Q: A lone tyrosine sits among the mostly nonpolar strand residues of this site. What protein is it in, and what are the starting sequences?

A: ATP phosphoribosyltransferase from Pseudomonadota, possibly just one domain. Every structure and binding outcome here is a prediction, with no measurement behind it.

Target: MLARRIQSVQQAQERKYIVFHAPKSALERIAQKLPGAESPTILPLPGSSDKVAVHVVSSERVFWNTLETIQELGASSILVLPIEKMLE

Starting minibinder: HSGEEEEEERAERYFRLMAEALTEFVRRVNAFIRRRGGNVSERELEEEMEREYRRVMRKYGGLFDEEERRLIDKHFELLKRQYRLLFQ

The predicted pose of the binder on its target:
């Protein structure tokens, strides 16, 4: 069904690769505020003993709803990359 | 002057270069998918991601030290995983 394929592809288009910096001390609180679709992945941030890179996958719209809250908790340096969809 | 300022400068530089590298990778892989109208097999996607990773790392890899290279490679694996999930 073409309509269902378009709808499924549109949902895939809404998923973004998102990375930001966050203090290690704030990780638990930030994780509690993140969208629950996928668990965040934590990577070290070279040059920093106190911050990490936090990776999440979320729709950009859902992430914008949480952005002010996680910035208040210390998140910064936010990168958002679109993942292109596939039609089959 | 301080070690904290040098640490912050390194982390900021790393994040900028990492962001540029990941952005170029995503742009090129997305363009590949678009040229095919989304009609890309899992094997074709893997081959294209490998080609674009090598291309990006030829351009940017020399700008990273060993620790930075190891961590950016983890970011690339997370990013490639997002593309693979579109087949599941």
């Amino acid at each position: 069904m073409l309509a269902r394929r378009i709808q499924s592809v549109q949902q895939a288009q809404e998923r973004k690769y998102i990375v930001f910096h966050a203090p290690k001390s704030a990780l638990e609180r930030i994780a509690q505020k993140l969208p629950g679709a996928e668990s965040p992945t934590i990577l070290p941030l070279p040059g920093s003993s106190d911050k990490v890179a936090v990776h999440v996958v979320s729709s950009e719209r859902v992430f914008w709803n949480t952005l002010e809250t996680i910035q208040e908790l210390g998140a910064s340096s936010i990168l958002v990359l679109p993942i292109e969809k596939m039609l089959e | 002057h301080s070690g904290e300022e040098e640490e912050e400068e390194r982390a900021e530089r790393y994040f900028r270069l990492m962001a540029e590298a990941l952005t170029e990778f995503v742009r090129r892989v997305n363009a590949f998918i678009r040229r095919r109208g989304g009609n890309v097999s899992e094997r074709e996607l893997e081959e294209e991601m490998e080609r674009e990773y090598r291309r990006v790392m030829r351009k940017y890899g020399g700008l990273f030290d060993e620790e930075e290279r190891r961590l950016i490679d983890k970011h690339f694996e997370l990013l490639k995983r997002q593309y693979r999930l579109l087949f599941q």

The binder's first and third helices lie across the target's strands, between the P44–S48 loop and the C-terminal tail.

Q: Does L71V+L78N tend to improve or spoil binding?

A: It is predicted to spoil it badly. In the binder's third helix, L71 rests on target P44 and P46, and L78 on T41 and H55. The candidate has no reliable placement, perhaps because polar asparagine replaces a leucine covering the strands.

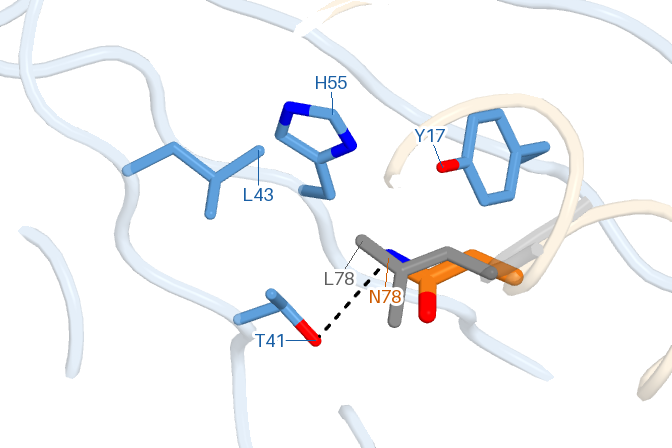
L78N near target Y17, T41, L43 and H55, with the old side chain gray, the new orange and the target blue. Here and below, any dashes link polar atoms that lie close in one sampled model; only those that persist from model to model count as bonds in the text.

Q: Could F15P+L78I cost the binder some grip?

A: Yes, the predicted grip loosens greatly, and no convincing complex forms. Binder F15 normally covers target H21, S77 and L79. Proline removes that ring and probably disrupts the first helix, while isoleucine changes the shape offered to T41 and H55.

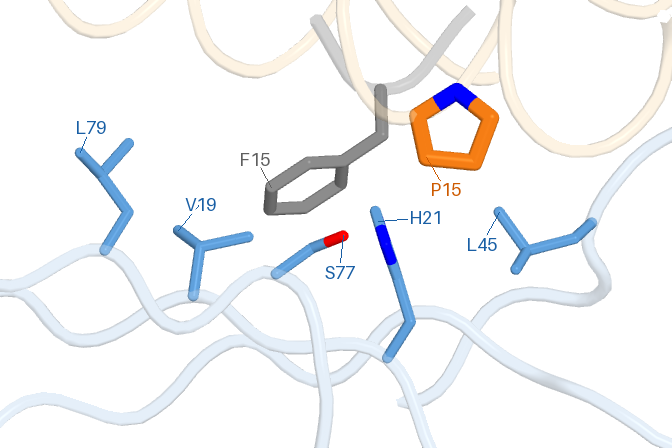
F15P near target H21, S77 and L79.

Q: What happens to binding with L22I+L45M+Y83G+F87K?

A: It is predicted to stay about level. Binder I22 leaves target Y17 and grazes L81, G83 loses target I83, and M45 and K87 still meet target M86. New contacts, including a backbone hydrogen bond from binder A11 to P46, may offset the losses. The starting design remains the current lead.

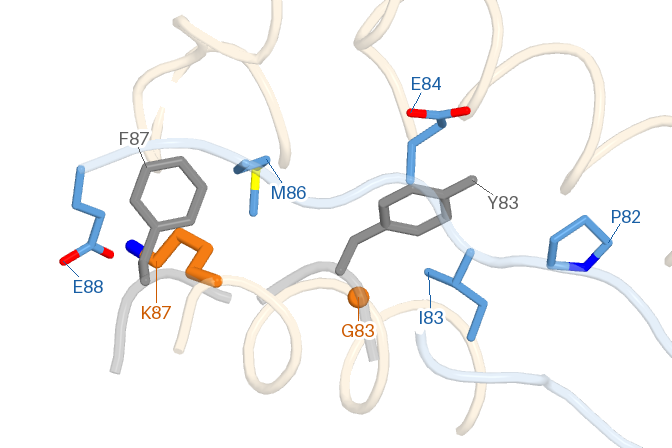
Y83G and F87K near target I83, M86 and E88.

Q: If the current lead acquires R10L+E67R+L71N+L79K, which way does binding move?

A: Sharply downward in the prediction, with no dependable arrangement. Binder R10 and L71 flank target P46, while E67 has no steady partner. Binder L79 lies against target Y17, where a lysine's charge may be costly to bury.

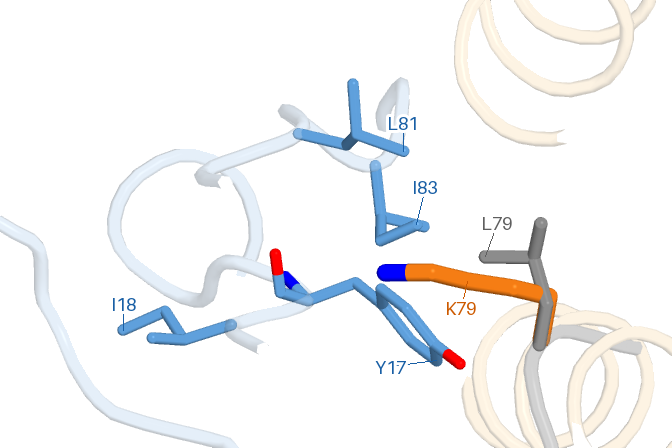
L79K, overlaid on the earlier complex, near target Y17, L81 and I83.

Q: Does A19I+N30M help or harm?

A: It does heavy harm to predicted binding, leaving the placement uncertain. Binder A19 sits against target L79, where isoleucine may not fit. Binder N30 hydrogen-bonds to the backbone of P82 and E84, which methionine's side chain cannot replicate.

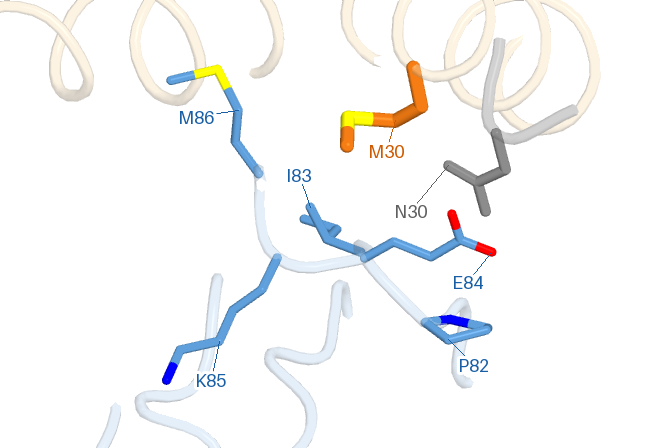
N30M near target P82, I83 and E84.

Q: Could A11F+V26I+N30D+L71F weaken the hold?

A: Yes, the modelled hold is far weaker, with no trustworthy complex. Binder positions 11, 26 and 71 all grow where they meet target L45, L81 and the P44–P46 stretch, respectively. Aspartate at 30 also brings negative charge toward target E84. Crowding or repulsion could be responsible.

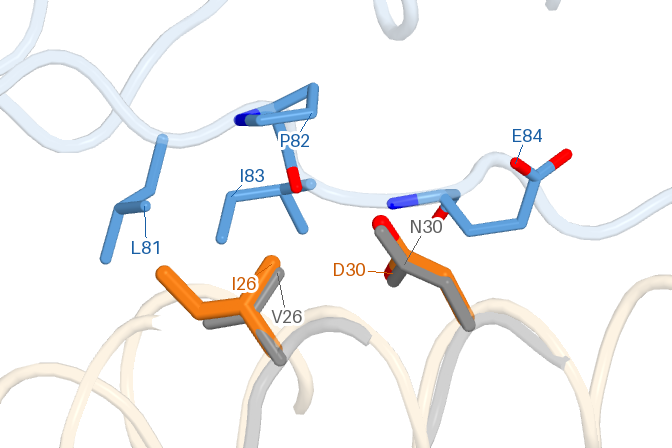
N30D and V26I, overlaid on the earlier complex, near target L81, P82 and E84.

Q: What becomes of binding with A19D+I33A?

A: It is expected to fall steeply, and the binder finds no clear seat. Aspartate puts a charge where alanine meets the greasy target L79, and trimming binder I33 probably uncovers target E84 and M86.

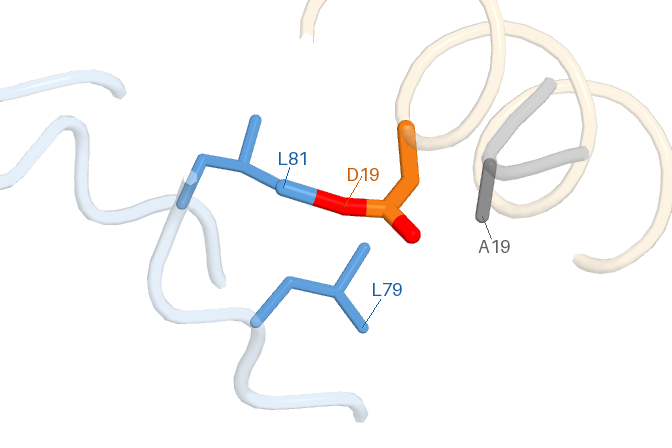
A19D near target L79 and L81.

Q: Suppose the current lead takes on E7L+Q82F. Where does binding go?

A: Far downward, by prediction, with no credible docking. Binder E7 borders target G47 and S48, and Q82 lies on V57 and I83. Both lose their polar groups, and the rigid phenyl ring may be too bulky.

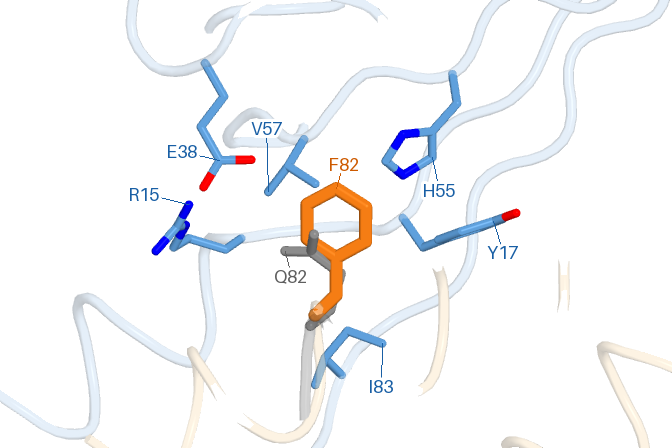
Q82F, overlaid on the earlier complex, near target Y17, V57 and I83.

Q: Does R10Q+F15H improve binding or spoil it?

A: It is predicted to spoil it, though less severely. Binder Q10 keeps arginine's contacts with P46 and G47. H15 reaches target V19 and hydrogen-bonds to H21 and the S77 backbone, but leaves L79. Those bonds may not repay the lost nonpolar cover.

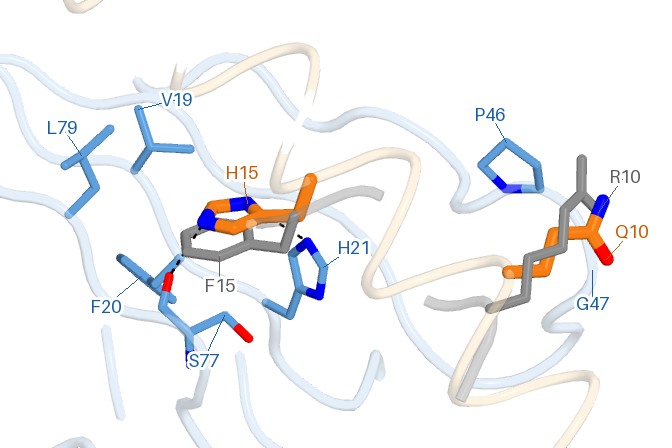
F15H and R10Q near target H21, S77, L79, P46 and G47.

Q: Could F15L+Y83R loosen the grip?

A: Yes, the computed grip is much looser, and no settled complex emerges. Leucine offers target H21, S77 and L79 less surface than phenylalanine, while arginine replaces the ring on target I83. Since glycine at binder 83 is tolerated in another combination, I suspect position 15, though arginine could bring its own trouble.

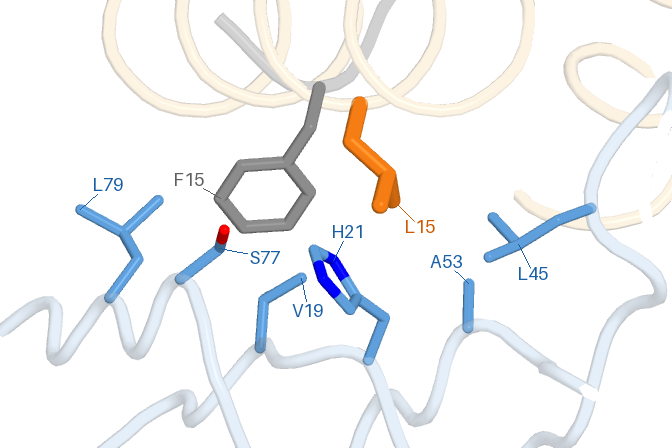
F15L near target H21, S77 and L79.

Q: What happens to binding with T23R+R36K+N39R+L71V?

A: Predicted binding goes up, and this becomes the current lead. Binder R23 keeps threonine's contact with target L81 and extends to L79, plausibly using its long nonpolar stem. R39 brushes target L87, position 36 still has no steady partner, and V71 retains P44 and P46. Binder Q82 also gains a hydrogen bond to the K16 backbone. Credit cannot be divided, but valine's tolerance here points to L78N as the likelier problem in the first candidate.

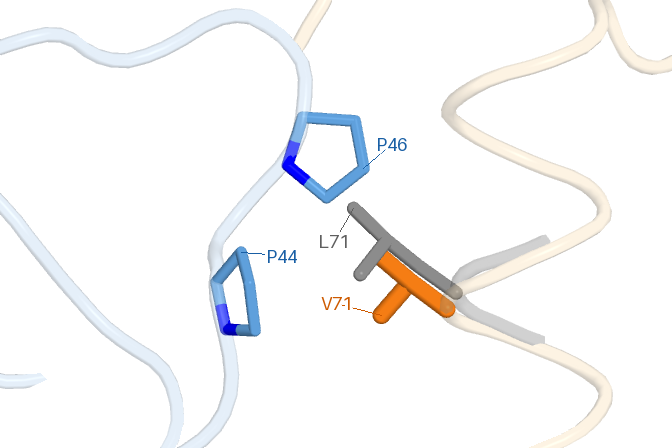
L71V near target P44 and P46.

Q: If that lead acquires R34M+Q82R+Y83L+L85A, which way does binding move?

A: Steeply down in the model, with no reliable placement. Methionine cannot keep binder R34's salt bridge to target E84. The substitutions also alter Q82, which meets K16 and Y17, and Y83, which covers target I83. Binder L85 has no steady contact to lose.

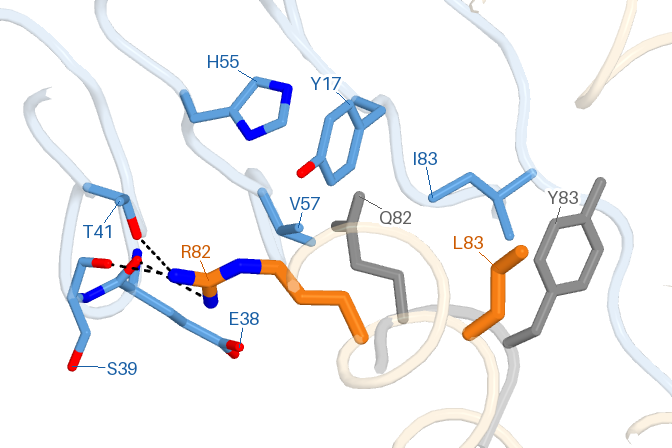
Q82R and Y83L near target Y17, V57 and I83.

Q: Does A11S+L85R tend to help or hurt?

A: It is predicted to help, and both substitutions carry forward. Binder S11 touches target L45 as well as G47, which alanine already meets. R85 turns an idle position into a salt bridge with target E38, apparently tolerating the positive R15 nearby. Meanwhile, binder Q82 shifts from K16 and Y17 to I83.

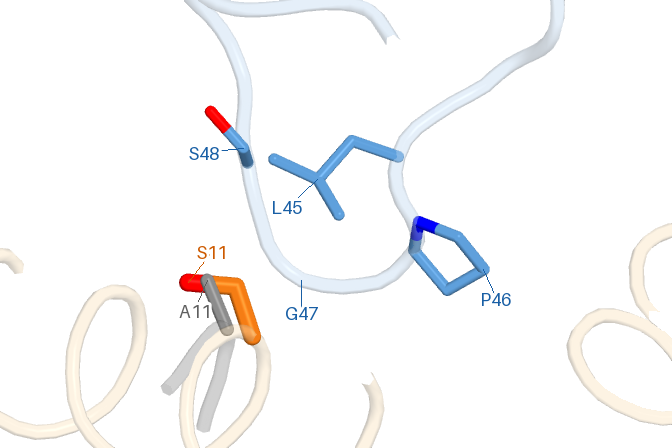
A11S near target L45, P46 and G47.

Q: Could E42R+L86N cost some grip?

A: No, the predicted grip tightens, making this the current lead. Binder position 42, previously without a steady partner, forms a salt bridge with target E88. Where leucine simply leans on target M86, N86 touches R15 and I83 and hydrogen-bonds to the backbone of I83, E84 and M86. Binder V40 also pairs its backbone with target L87. Together these plausibly pin down the tail.

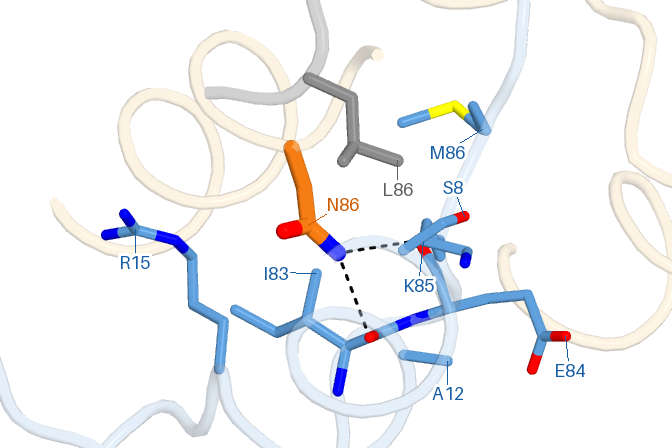
L86N near target R15, I83, E84 and M86.

Q: What does E7V+R10L+Y14W+R23E do to binding?

A: It is expected to lower it. Binder positions 7 and 10 let go of the G47–S49 stretch, sacrificing E7's hydrogen bonds to S49. W14 keeps tyrosine's contacts with target L45 and P46, and E23 moves from target L81 to L79. A new salt bridge from binder E12 to K51 seems insufficient compensation.

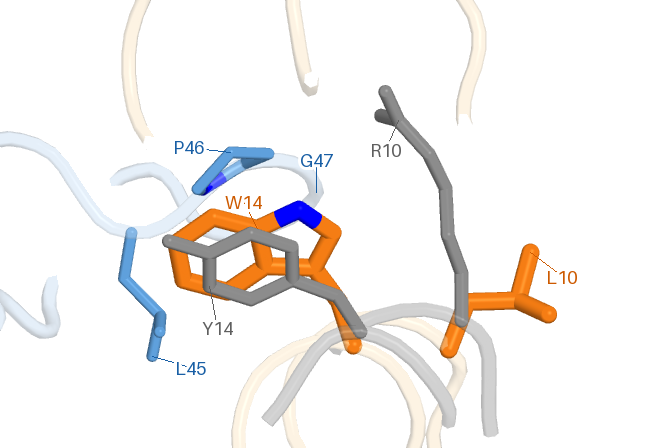
Y14W and R10L near target L45, P46 and G47.

Q: Were the current lead to gain R34K+H75I+Y83I+R85Y, where would binding head?

A: Far downward, the prediction says. Binder K34 still touches target E84 but loses the salt bridge, and Y85 loses the one to E38. I75 meets L43 and H55 but gives up histidine's hydrogen bonds to Y17, while binder I83 still touches target I83. Lost polar pairings are the likely cause.

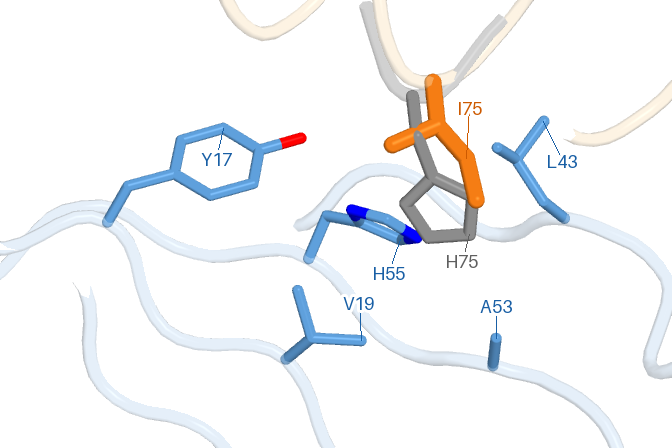
H75I near target Y17, V19, L43 and H55.

Q: Which design is best overall?

A: The one carrying A11S+T23R+R36K+N39R+E42R+L71V+L85R+L86N. It is predicted to bind far better than the start, with a confidently modelled interface.

Final binder: HSGEEEEEERSERYFRLMAEALREFVRRVNAFIRRKGGRVSRRELEEEMEREYRRVMRKYGGLFDEEERRVIDKHFELLKRQYRRNFQ

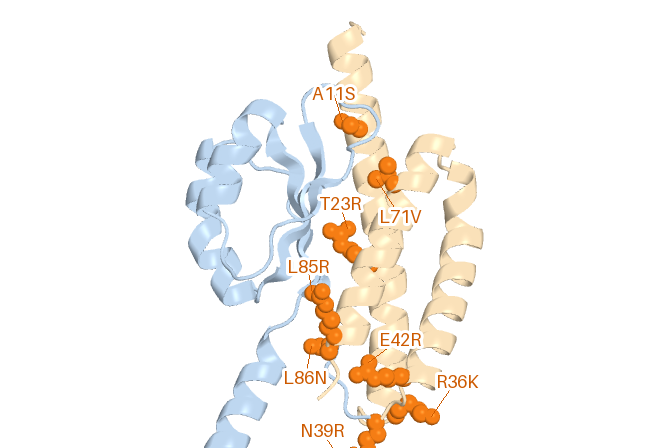
The final complex, with the target pale blue, the binder pale orange and side chains that differ from the start as orange spheres.

Q: What does this target want from a binder?

A: Because substitutions come in groups, individual roles are inferred. Over the strands, the predictions favor nonpolar cover: binder F15 and a small A19 against target L79, L78 on T41 and H55, and L79 beside target Y17, with H75 hydrogen-bonding to that tyrosine. At the P44–S49 loop, they favor a small side chain at binder 11, valine or leucine at 71, and polar E7 and R10.

Along the tail, they favor asparagines at binder 30 and 86 to bond with the backbone, and nonpolar I33 on target M86. Arginines at 34, 42 and 85 pair with target E84, E88 and E38, respectively, while R23 lies on L81.

They disfavor combinations that put proline in the first helix, replace F15, add charge at binder 19 or 79, enlarge close-fitting side chains, or surrender those hydrogen bonds and salt bridges.